Designing a minibinder for a putative Paenibacillus acetyltransferase

This site on a putative acetyltransferase from Paenibacillus poses a mixed chemical problem: a strand edge offers backbone hydrogen bonds, while the hydrophobic surface beside it is bordered by charged and polar groups.

Target sequence: MIRNEIKKIDSIEGPNIAFQIREEVFVKEQNIPIEVEFDDHDSLDGQCEHILGYFNELPAGTGRIIIQDGIGKLDRICILKPYRQYGLGKLIVTSLEEIAEDNSIFILTLSITLTILS

Starting binder, 77 residues: METLILKLLKDKDGNAKVYPYELGKDGSLKPVEDFKGLDFDKLSEEEKKKGKEIKEDMIKAIDNPKAIYNVLKKLKQ

Here is the predicted structure of the unmutated complex.
Amino acid sequence: MIRNEIKKIDSIEGPNIAFQIREEVFVKEQNIPIEVEFDDHDSLDGQCEHILGYFNELPAGTGRIIIQDGIGKLDRICILKPYRQYGLGKLIVTSLEEIAEDNSIFILTLSITLTILS
Amino acid sequence: METLILKLLKDKDGNAKVYPYELGKDGSLKPVEDFKGLDFDKLSEEEKKKGKEIKEDMIKAIDNPKAIYNVLKKLKQ
Repeated sequence: MIRNEIKKIDSIEGPNIAFQIREEVFVKEQNIPIEVEFDDHDSLDGQCEHILGYFNELPAGTGRIIIQDGIGKLDRICILKPYRQYGLGKLIVTSLEEIAEDNSIFILTLSITLTILS
Repeated sequence: METLILKLLKDKDGNAKVYPYELGKDGSLKPVEDFKGLDFDKLSEEEKKKGKEIKEDMIKAIDNPKAIYNVLKKLKQ
């Protein structure tokens, strides 16, 4: 049985699974420079929340929401390659949208980053 | 290879419009068009349907990168 779960990270206390997933997908797979991928919002003083998506209790995906100026900015959404095509992406987006709604934020941006071969 | 960044603005009723962004040489992001003046109440029903379909395809692309081509196709319509 496939079981997808979302867990909200209630604190970031050093390197964590979300940052490792982002490095694997965005930096290693998609070749985004590490200095562009990680920004000031990822620090302990950043005003954002991170979530983890699990595939059968294995950490498999992540996403981030920044609530600023009345807007919820959903970004850094990715899934490790072996766990794609199981619906975890939609679950991550839905969970981030719920966080925004819980904070009375209804105007959202959703950003996805893809490398397209030319 | 090209890096594509797509941003979607969504209102409280679930209406959506996608705004492509350009990645600058310094790593900055610049919107292709200004979404500040968008009035979702003035969108036709066809435009509202198109935006919701594009949002669905963007979400699918998270799980299946090939779905991005459906997004690009709809943006050119």

All structures and outcomes here are computed predictions, with no experimental check.

The binder's first strand pairs with the target's, from target L108 to I116. Its first helix lies across target I77, I79, V93 and I112, and its second covers target L114 and I116. Each mutant is made from the current lead, the best design so far. Residues belong to the binder unless marked as the target's.

Q: First-helix I62 nestles among target I77, I79, G89 and I112. Does I62E reduce the binder's hold?

A: Yes, the predicted hold is greatly reduced, and no reliable bound arrangement emerges. Burying a carboxylate among hydrophobic side chains is probably too costly.

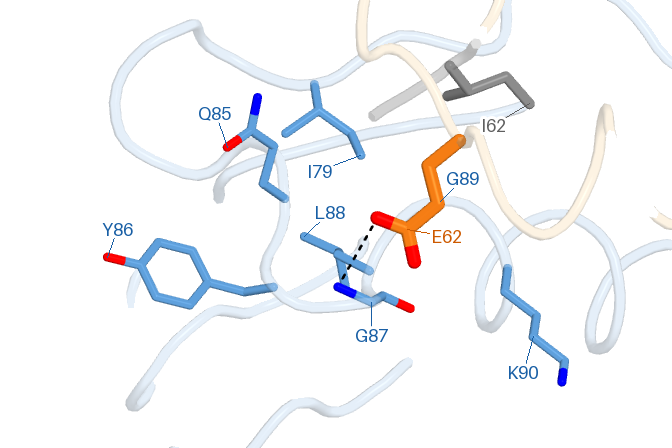
I62E near target I79 and G89, with the old side chain gray, the new one orange and target residues blue. Dashes in these pictures mark polar contacts in a single prediction; the text goes by what most predictions agree on, which may be fewer bonds.

Q: First-strand K10 forms a salt bridge with target E97 and meets target L108 through packing and backbone pairing. True or false: K10Y would outperform the current lead.

A: True, by a wide predicted margin, and it becomes the current lead. Tyrosine keeps the backbone pairing, hydrogen-bonds to target E97 and lies against target E97, L108, T109 and L110. Its ring likely adds buried surface while preserving a polar link.

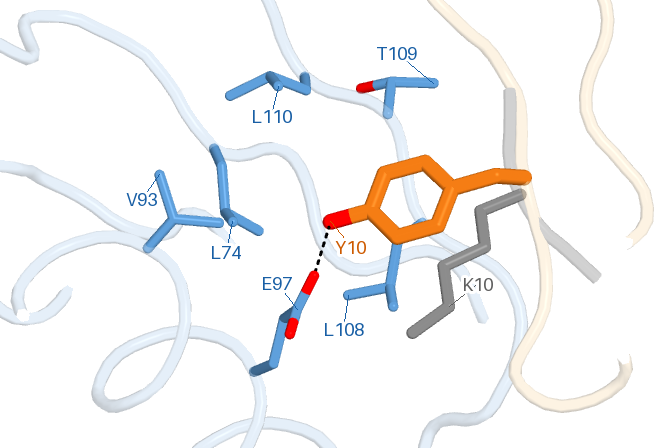
K10Y with target E97, L108 and L110.

Q: First-strand L9 touches target T109, while first-helix D63 touches target G87 and hydrogen-bonds to the target G89 backbone. How does L9E+D63E change predicted affinity?

A: Predicted affinity falls. E9 only grazes the target strand, although E63 bonds to the backbone of target Q85, Y86 and G87. Lost packing at position 9 may contribute, but this pair cannot separate the effects.

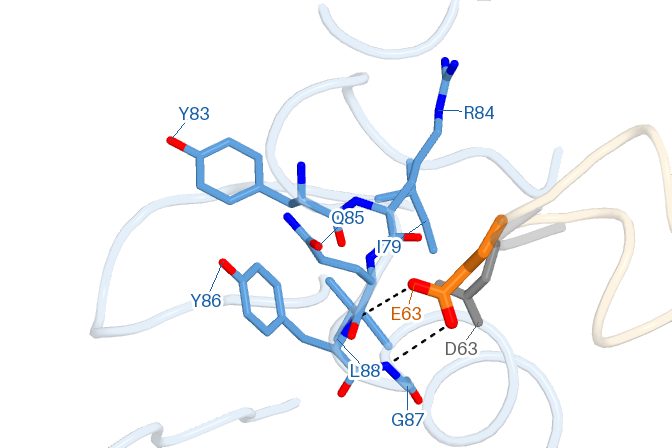
D63E with target I79, Q85, Y86 and G87.

Q: First-strand L6 pairs with target I112, Y10 bonds to target E97, and D63 to target G89. Should L6F+Y10F+D63L be avoided?

A: Yes, predicted binding drops sharply, and the binder cannot be placed with confidence. Removing hydrogen-bonding groups at 10 and 63 or adding bulk at 6 could each be responsible.

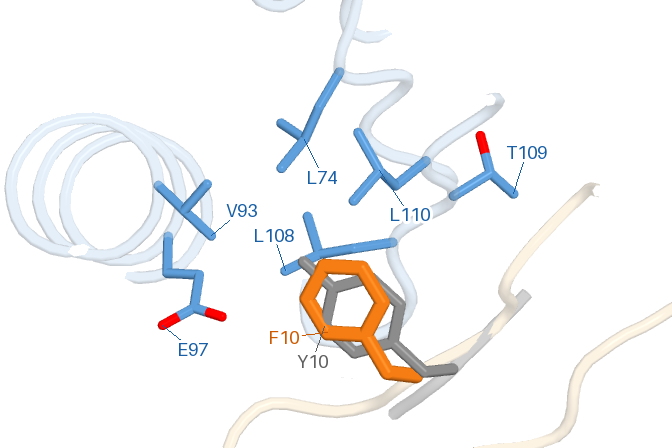
Y10F with target V93, E97 and L110.

Q: First-strand T3 skims target T113 to T115, and D63 sits against target G87 and G89. Would T3M+D63W lose grip?

A: Yes, its modelled grip loosens greatly. M3 reaches target I32, and W63 leans on target R84 and G89 without hydrogen bonding. I62 loses contact with target G89, suggesting that the bulky ring disturbs the helix's seating.

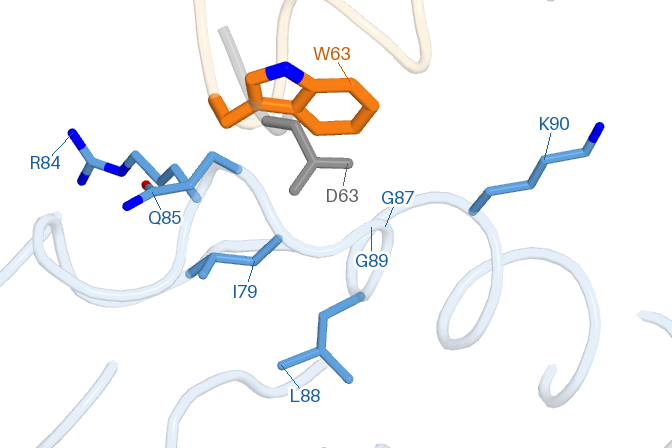
D63W with target R84, G87 and G89.

Q: First-strand I5 rests on target T113, while second-strand P20 has no lasting target contact. Does I5V+P20A weaken the hold?

A: No, the predicted hold becomes firmer, and both edits join the current lead. V5 still touches target T113 and A20 stays off the interface, while T3 gains a hydrogen bond to target T115 and L23 meets target I32. Replacing proline restores a backbone NH and may improve the binder's sheet, though neither edit is tested alone.

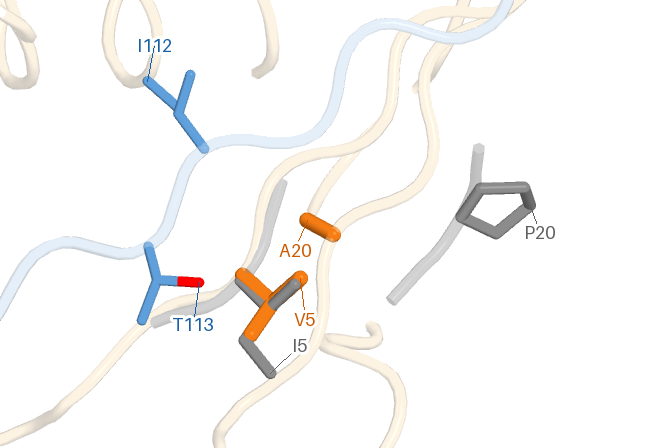
I5V+P20A with target I112 and T113.

Q: D63 bonds to the target G89 backbone, and second-helix L72 brushes target I116. True or false: D63L+L72S would outperform the current lead.

A: False, it is predicted to underperform badly. L63 touches target R84 but loses the hydrogen bond, and S72 makes no lasting contact. Leucine cannot satisfy backbone amides, and serine may weaken the binder's core.

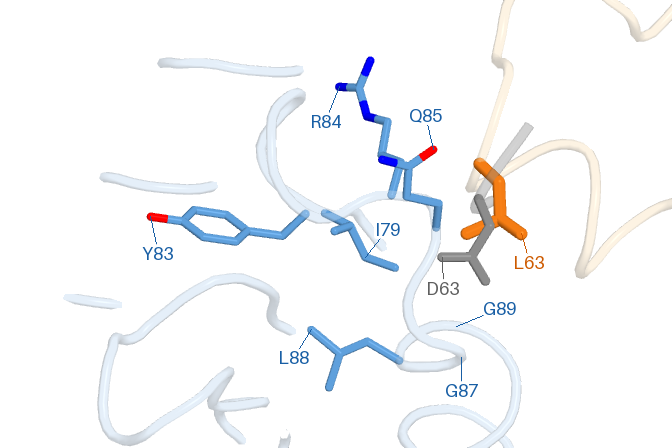
D63L with target R84, G87 and G89.

Q: L9 contacts target T109, and loop residue D26 grazes target V36. Describe the change in predicted affinity from L9I+D26T.

A: Predicted affinity falls. I9 touches target I107 and T109, and T26 skims target P33. The links from T3 to target T115 and L23 to target I32 vanish, but others form, so the contacts give no clear explanation.

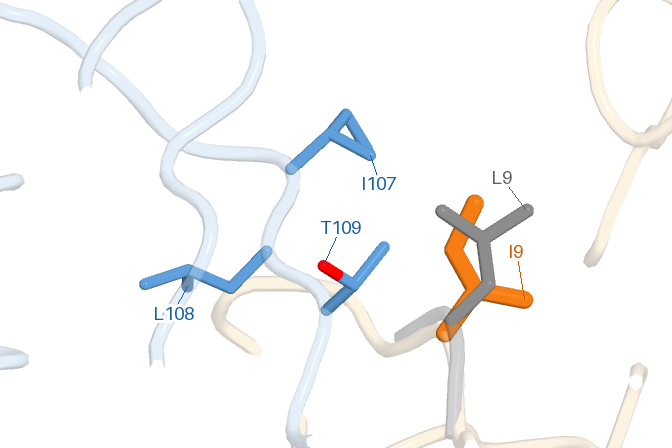
L9I with target I107, L108 and T109.

Q: D63 meets target G87 and G89, where a loop enters a helix. Should D63E alone be avoided?

A: Not necessarily; it is predicted to be neutral. The longer acid reaches target I79 and R84 and bonds to the backbone of target Q85 to G87. Its greater flexibility may offset the added contacts.

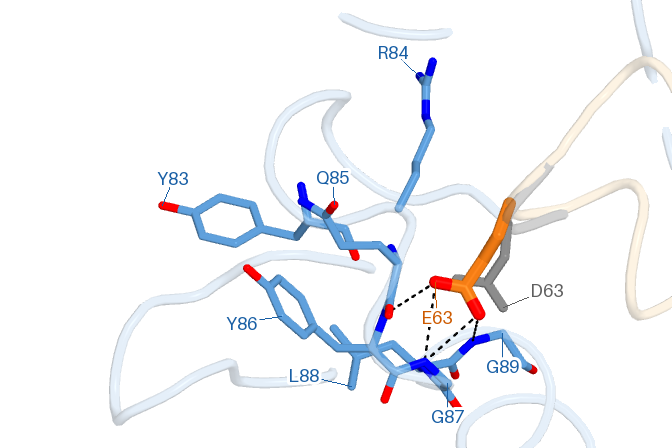
D63E with target R84, Q85, Y86 and G87.

Q: L9 lies against target T109. Would L9E alone lose grip?

A: No, its expected grip stays about the same. E9 still touches target T109, probably with its charge exposed to water. Both halves of L9E+D63E are thus tolerated singly, albeit on a newer lead.

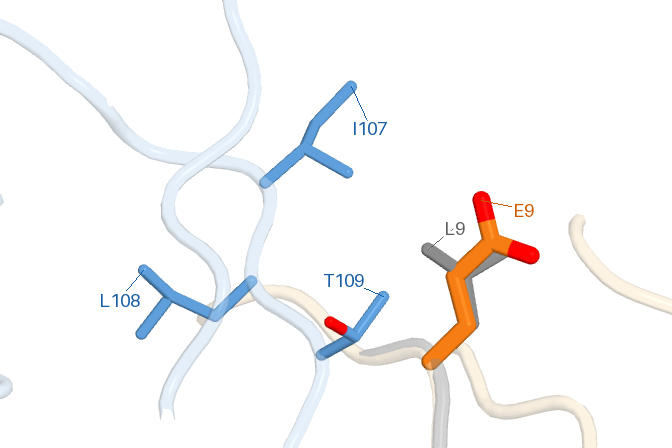
L9E with target I107 and T109.

Q: First-strand E2 pairs with target I116 and touches target S118, while T3 bonds to target T115. Does E2H+T3N reduce the hold?

A: No, the computed hold is essentially unaffected. H2 retains the backbone pairing, and N3 keeps the hydrogen bond while reaching target I32. Preserving those bonds may be enough.

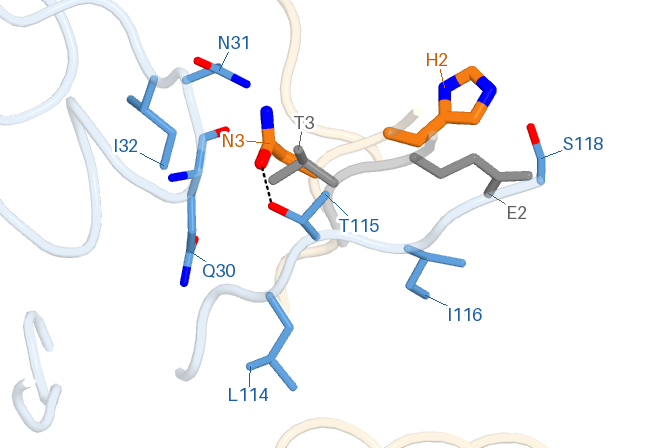
E2H+T3N with target I32, T115, I116 and S118.

Q: Second-strand L23 rests on target I32, and L72 lightly touches target I116. True or false: L23M+L72G would beat the current lead.

A: False, it is expected to underperform. M23 still meets target I32, while G72 has no stable target contact. Glycine may destabilize the second helix, though its effect is not isolated.

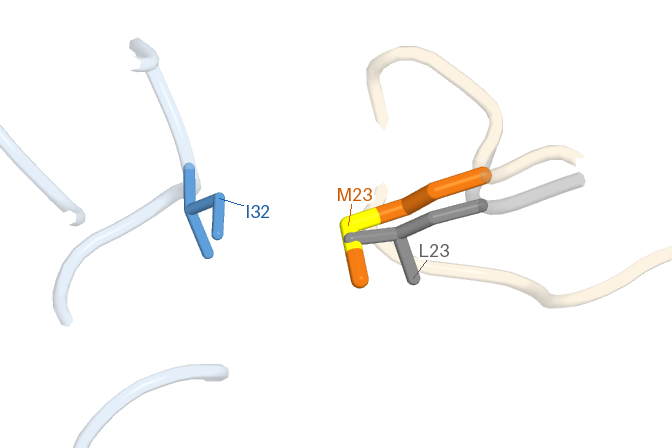
L23M with target I32.

Q: V5 contacts target T113, and third-strand G27 brushes target V36. What happens to predicted affinity with V5H+G27F?

A: Predicted affinity falls. H5 hydrogen-bonds to target T113 and F27 covers target I32 and P33, but T3, L9 and L23 lose contacts. The larger side chains may shift the sheet.

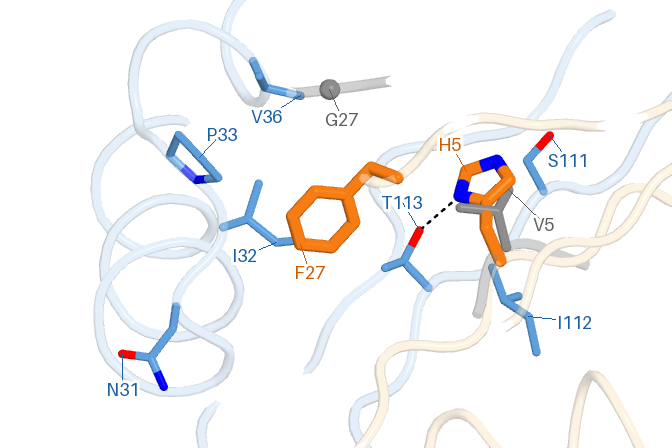
V5H+G27F with target I32, P33 and T113.

Q: V5 sits against target T113, and first-strand L8 pairs with target L110. Should V5D+L8V be avoided?

A: Yes, predicted binding drops steeply. D5 bonds to target T113 and V8 adds packing against target L110, yet E2, T3 and L9 lose contacts. Aspartate suits strands poorly and is a plausible, unproven cause.

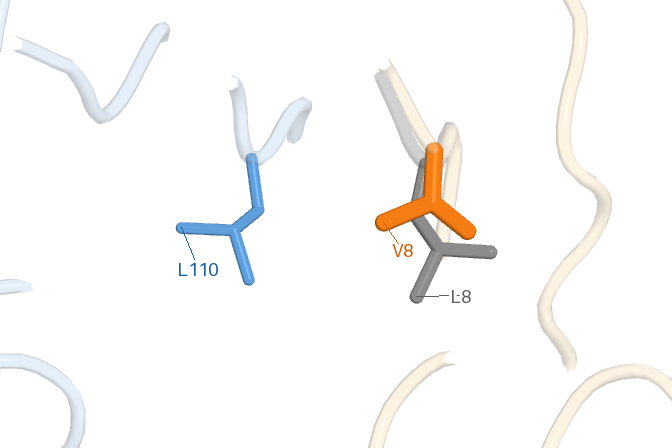
L8V with target L110.

Q: E2 and L8 pair with target I116 and L110 respectively, and D63 bonds to target G89. Would E2I+L8I+D63E lose grip?

A: No, its predicted grip tightens, making it the current lead. I2 keeps the old contacts, I8 adds packing against target L110, and E63 bonds along the target backbone from Q85 to G89. Since D63E alone is neutral, the strand-favoring isoleucines probably contribute, singly or together, perhaps aided by E63.

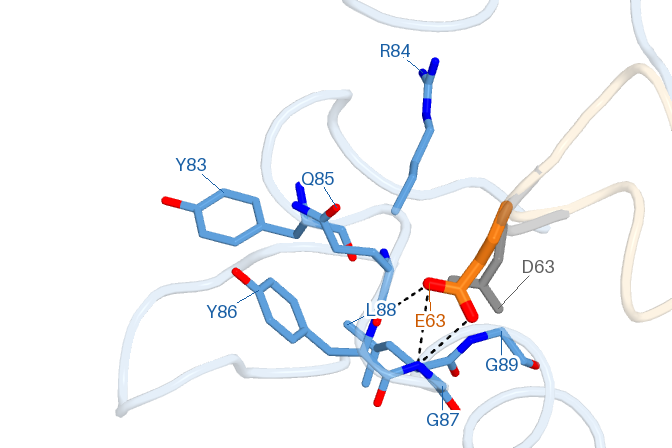
D63E with the target stretch from Q85 to G89.

Q: L9 now touches target I107 and T109, first-strand D11 grazes target F106, and second-helix I68 covers target L114. Does L9Y+D11F+I68S reduce the hold?

A: Yes, the modelled hold is much weaker. Y9, F11 and S68 touch target T109, I107 and L114 respectively, but T3, V5 and Y10 lose contacts. The new rings may displace the strand, or serine may bury too little surface.

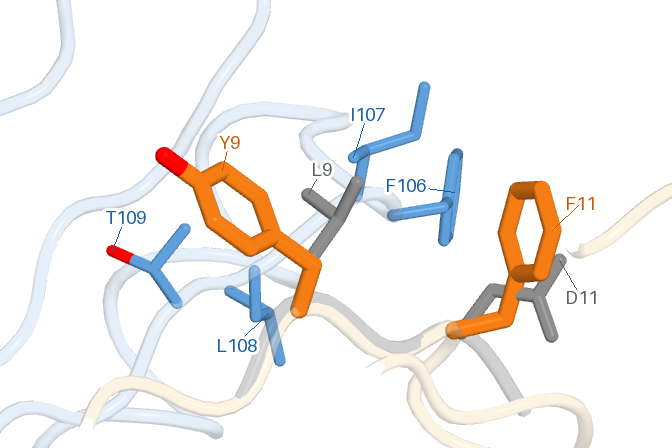
L9Y+D11F with target F106, I107 and T109.

Q: L9 spans target I107 and T109. True or false: L9Q would outperform the current lead.

A: False, the two roughly tie in predicted binding, and L9 stays. Q9 touches target I107, K7 gains contact with target S111, and Y10 loses some packing. Position 9 again seems exposed enough to accept a polar side chain.

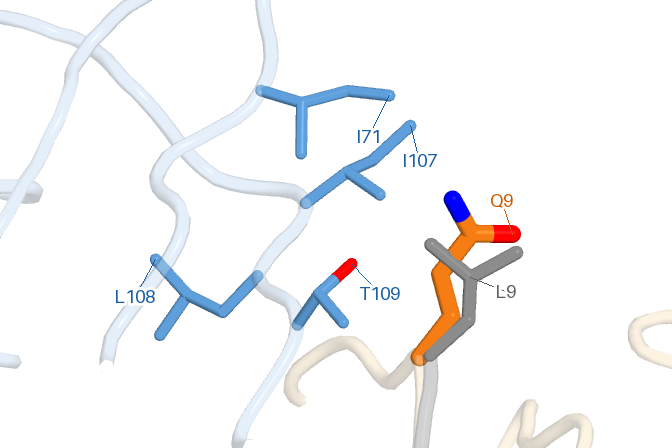
L9Q with target I107, L108 and T109.

The best design carries E2I+I5V+L8I+K10Y+P20A+D63E and is predicted to bind far better than the start.

Final sequence: MITLVLKILYDKDGNAKVYAYELGKDGSLKPVEDFKGLDFDKLSEEEKKKGKEIKEDMIKAIENPKAIYNVLKKLKQ

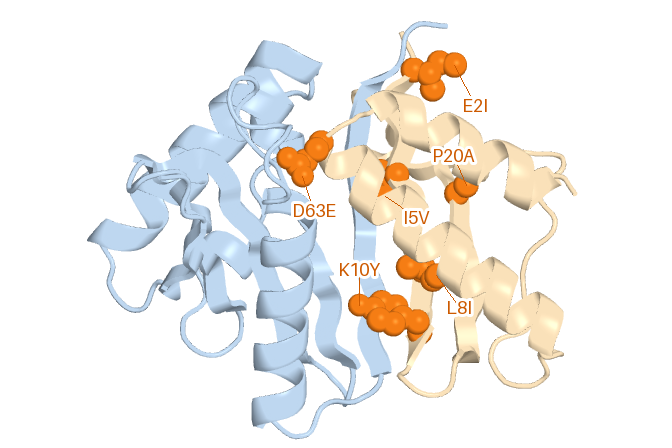
The final complex, with the target pale blue, the binder pale orange and the changed side chains as orange spheres.

The predictions favor a binder strand that pairs with the target through positions 2, 4, 6, 8 and 10. Tyrosine at 10, joining ring packing to a hydrogen bond with target E97, is the clearest single gain. Beta-branched residues at 2, 5 and 8 and alanine at 20 are favored within combinations, while position 9 tolerates glutamate or glutamine.

On the helices, the favored design keeps hydrophobic M58, I59 and I62 against the patch around target I79, V93 and I112, with I68 and Y69 over target L114 and I116. Position 63 appears to want an acid that accepts hydrogen bonds from the target backbone near G87. The predictions argue most directly against glutamate at 62. On the weaker evidence of combined edits, they also disfavor hydrophobic residues at 63, aspartate or histidine at 5, and small replacements at 68 or 72.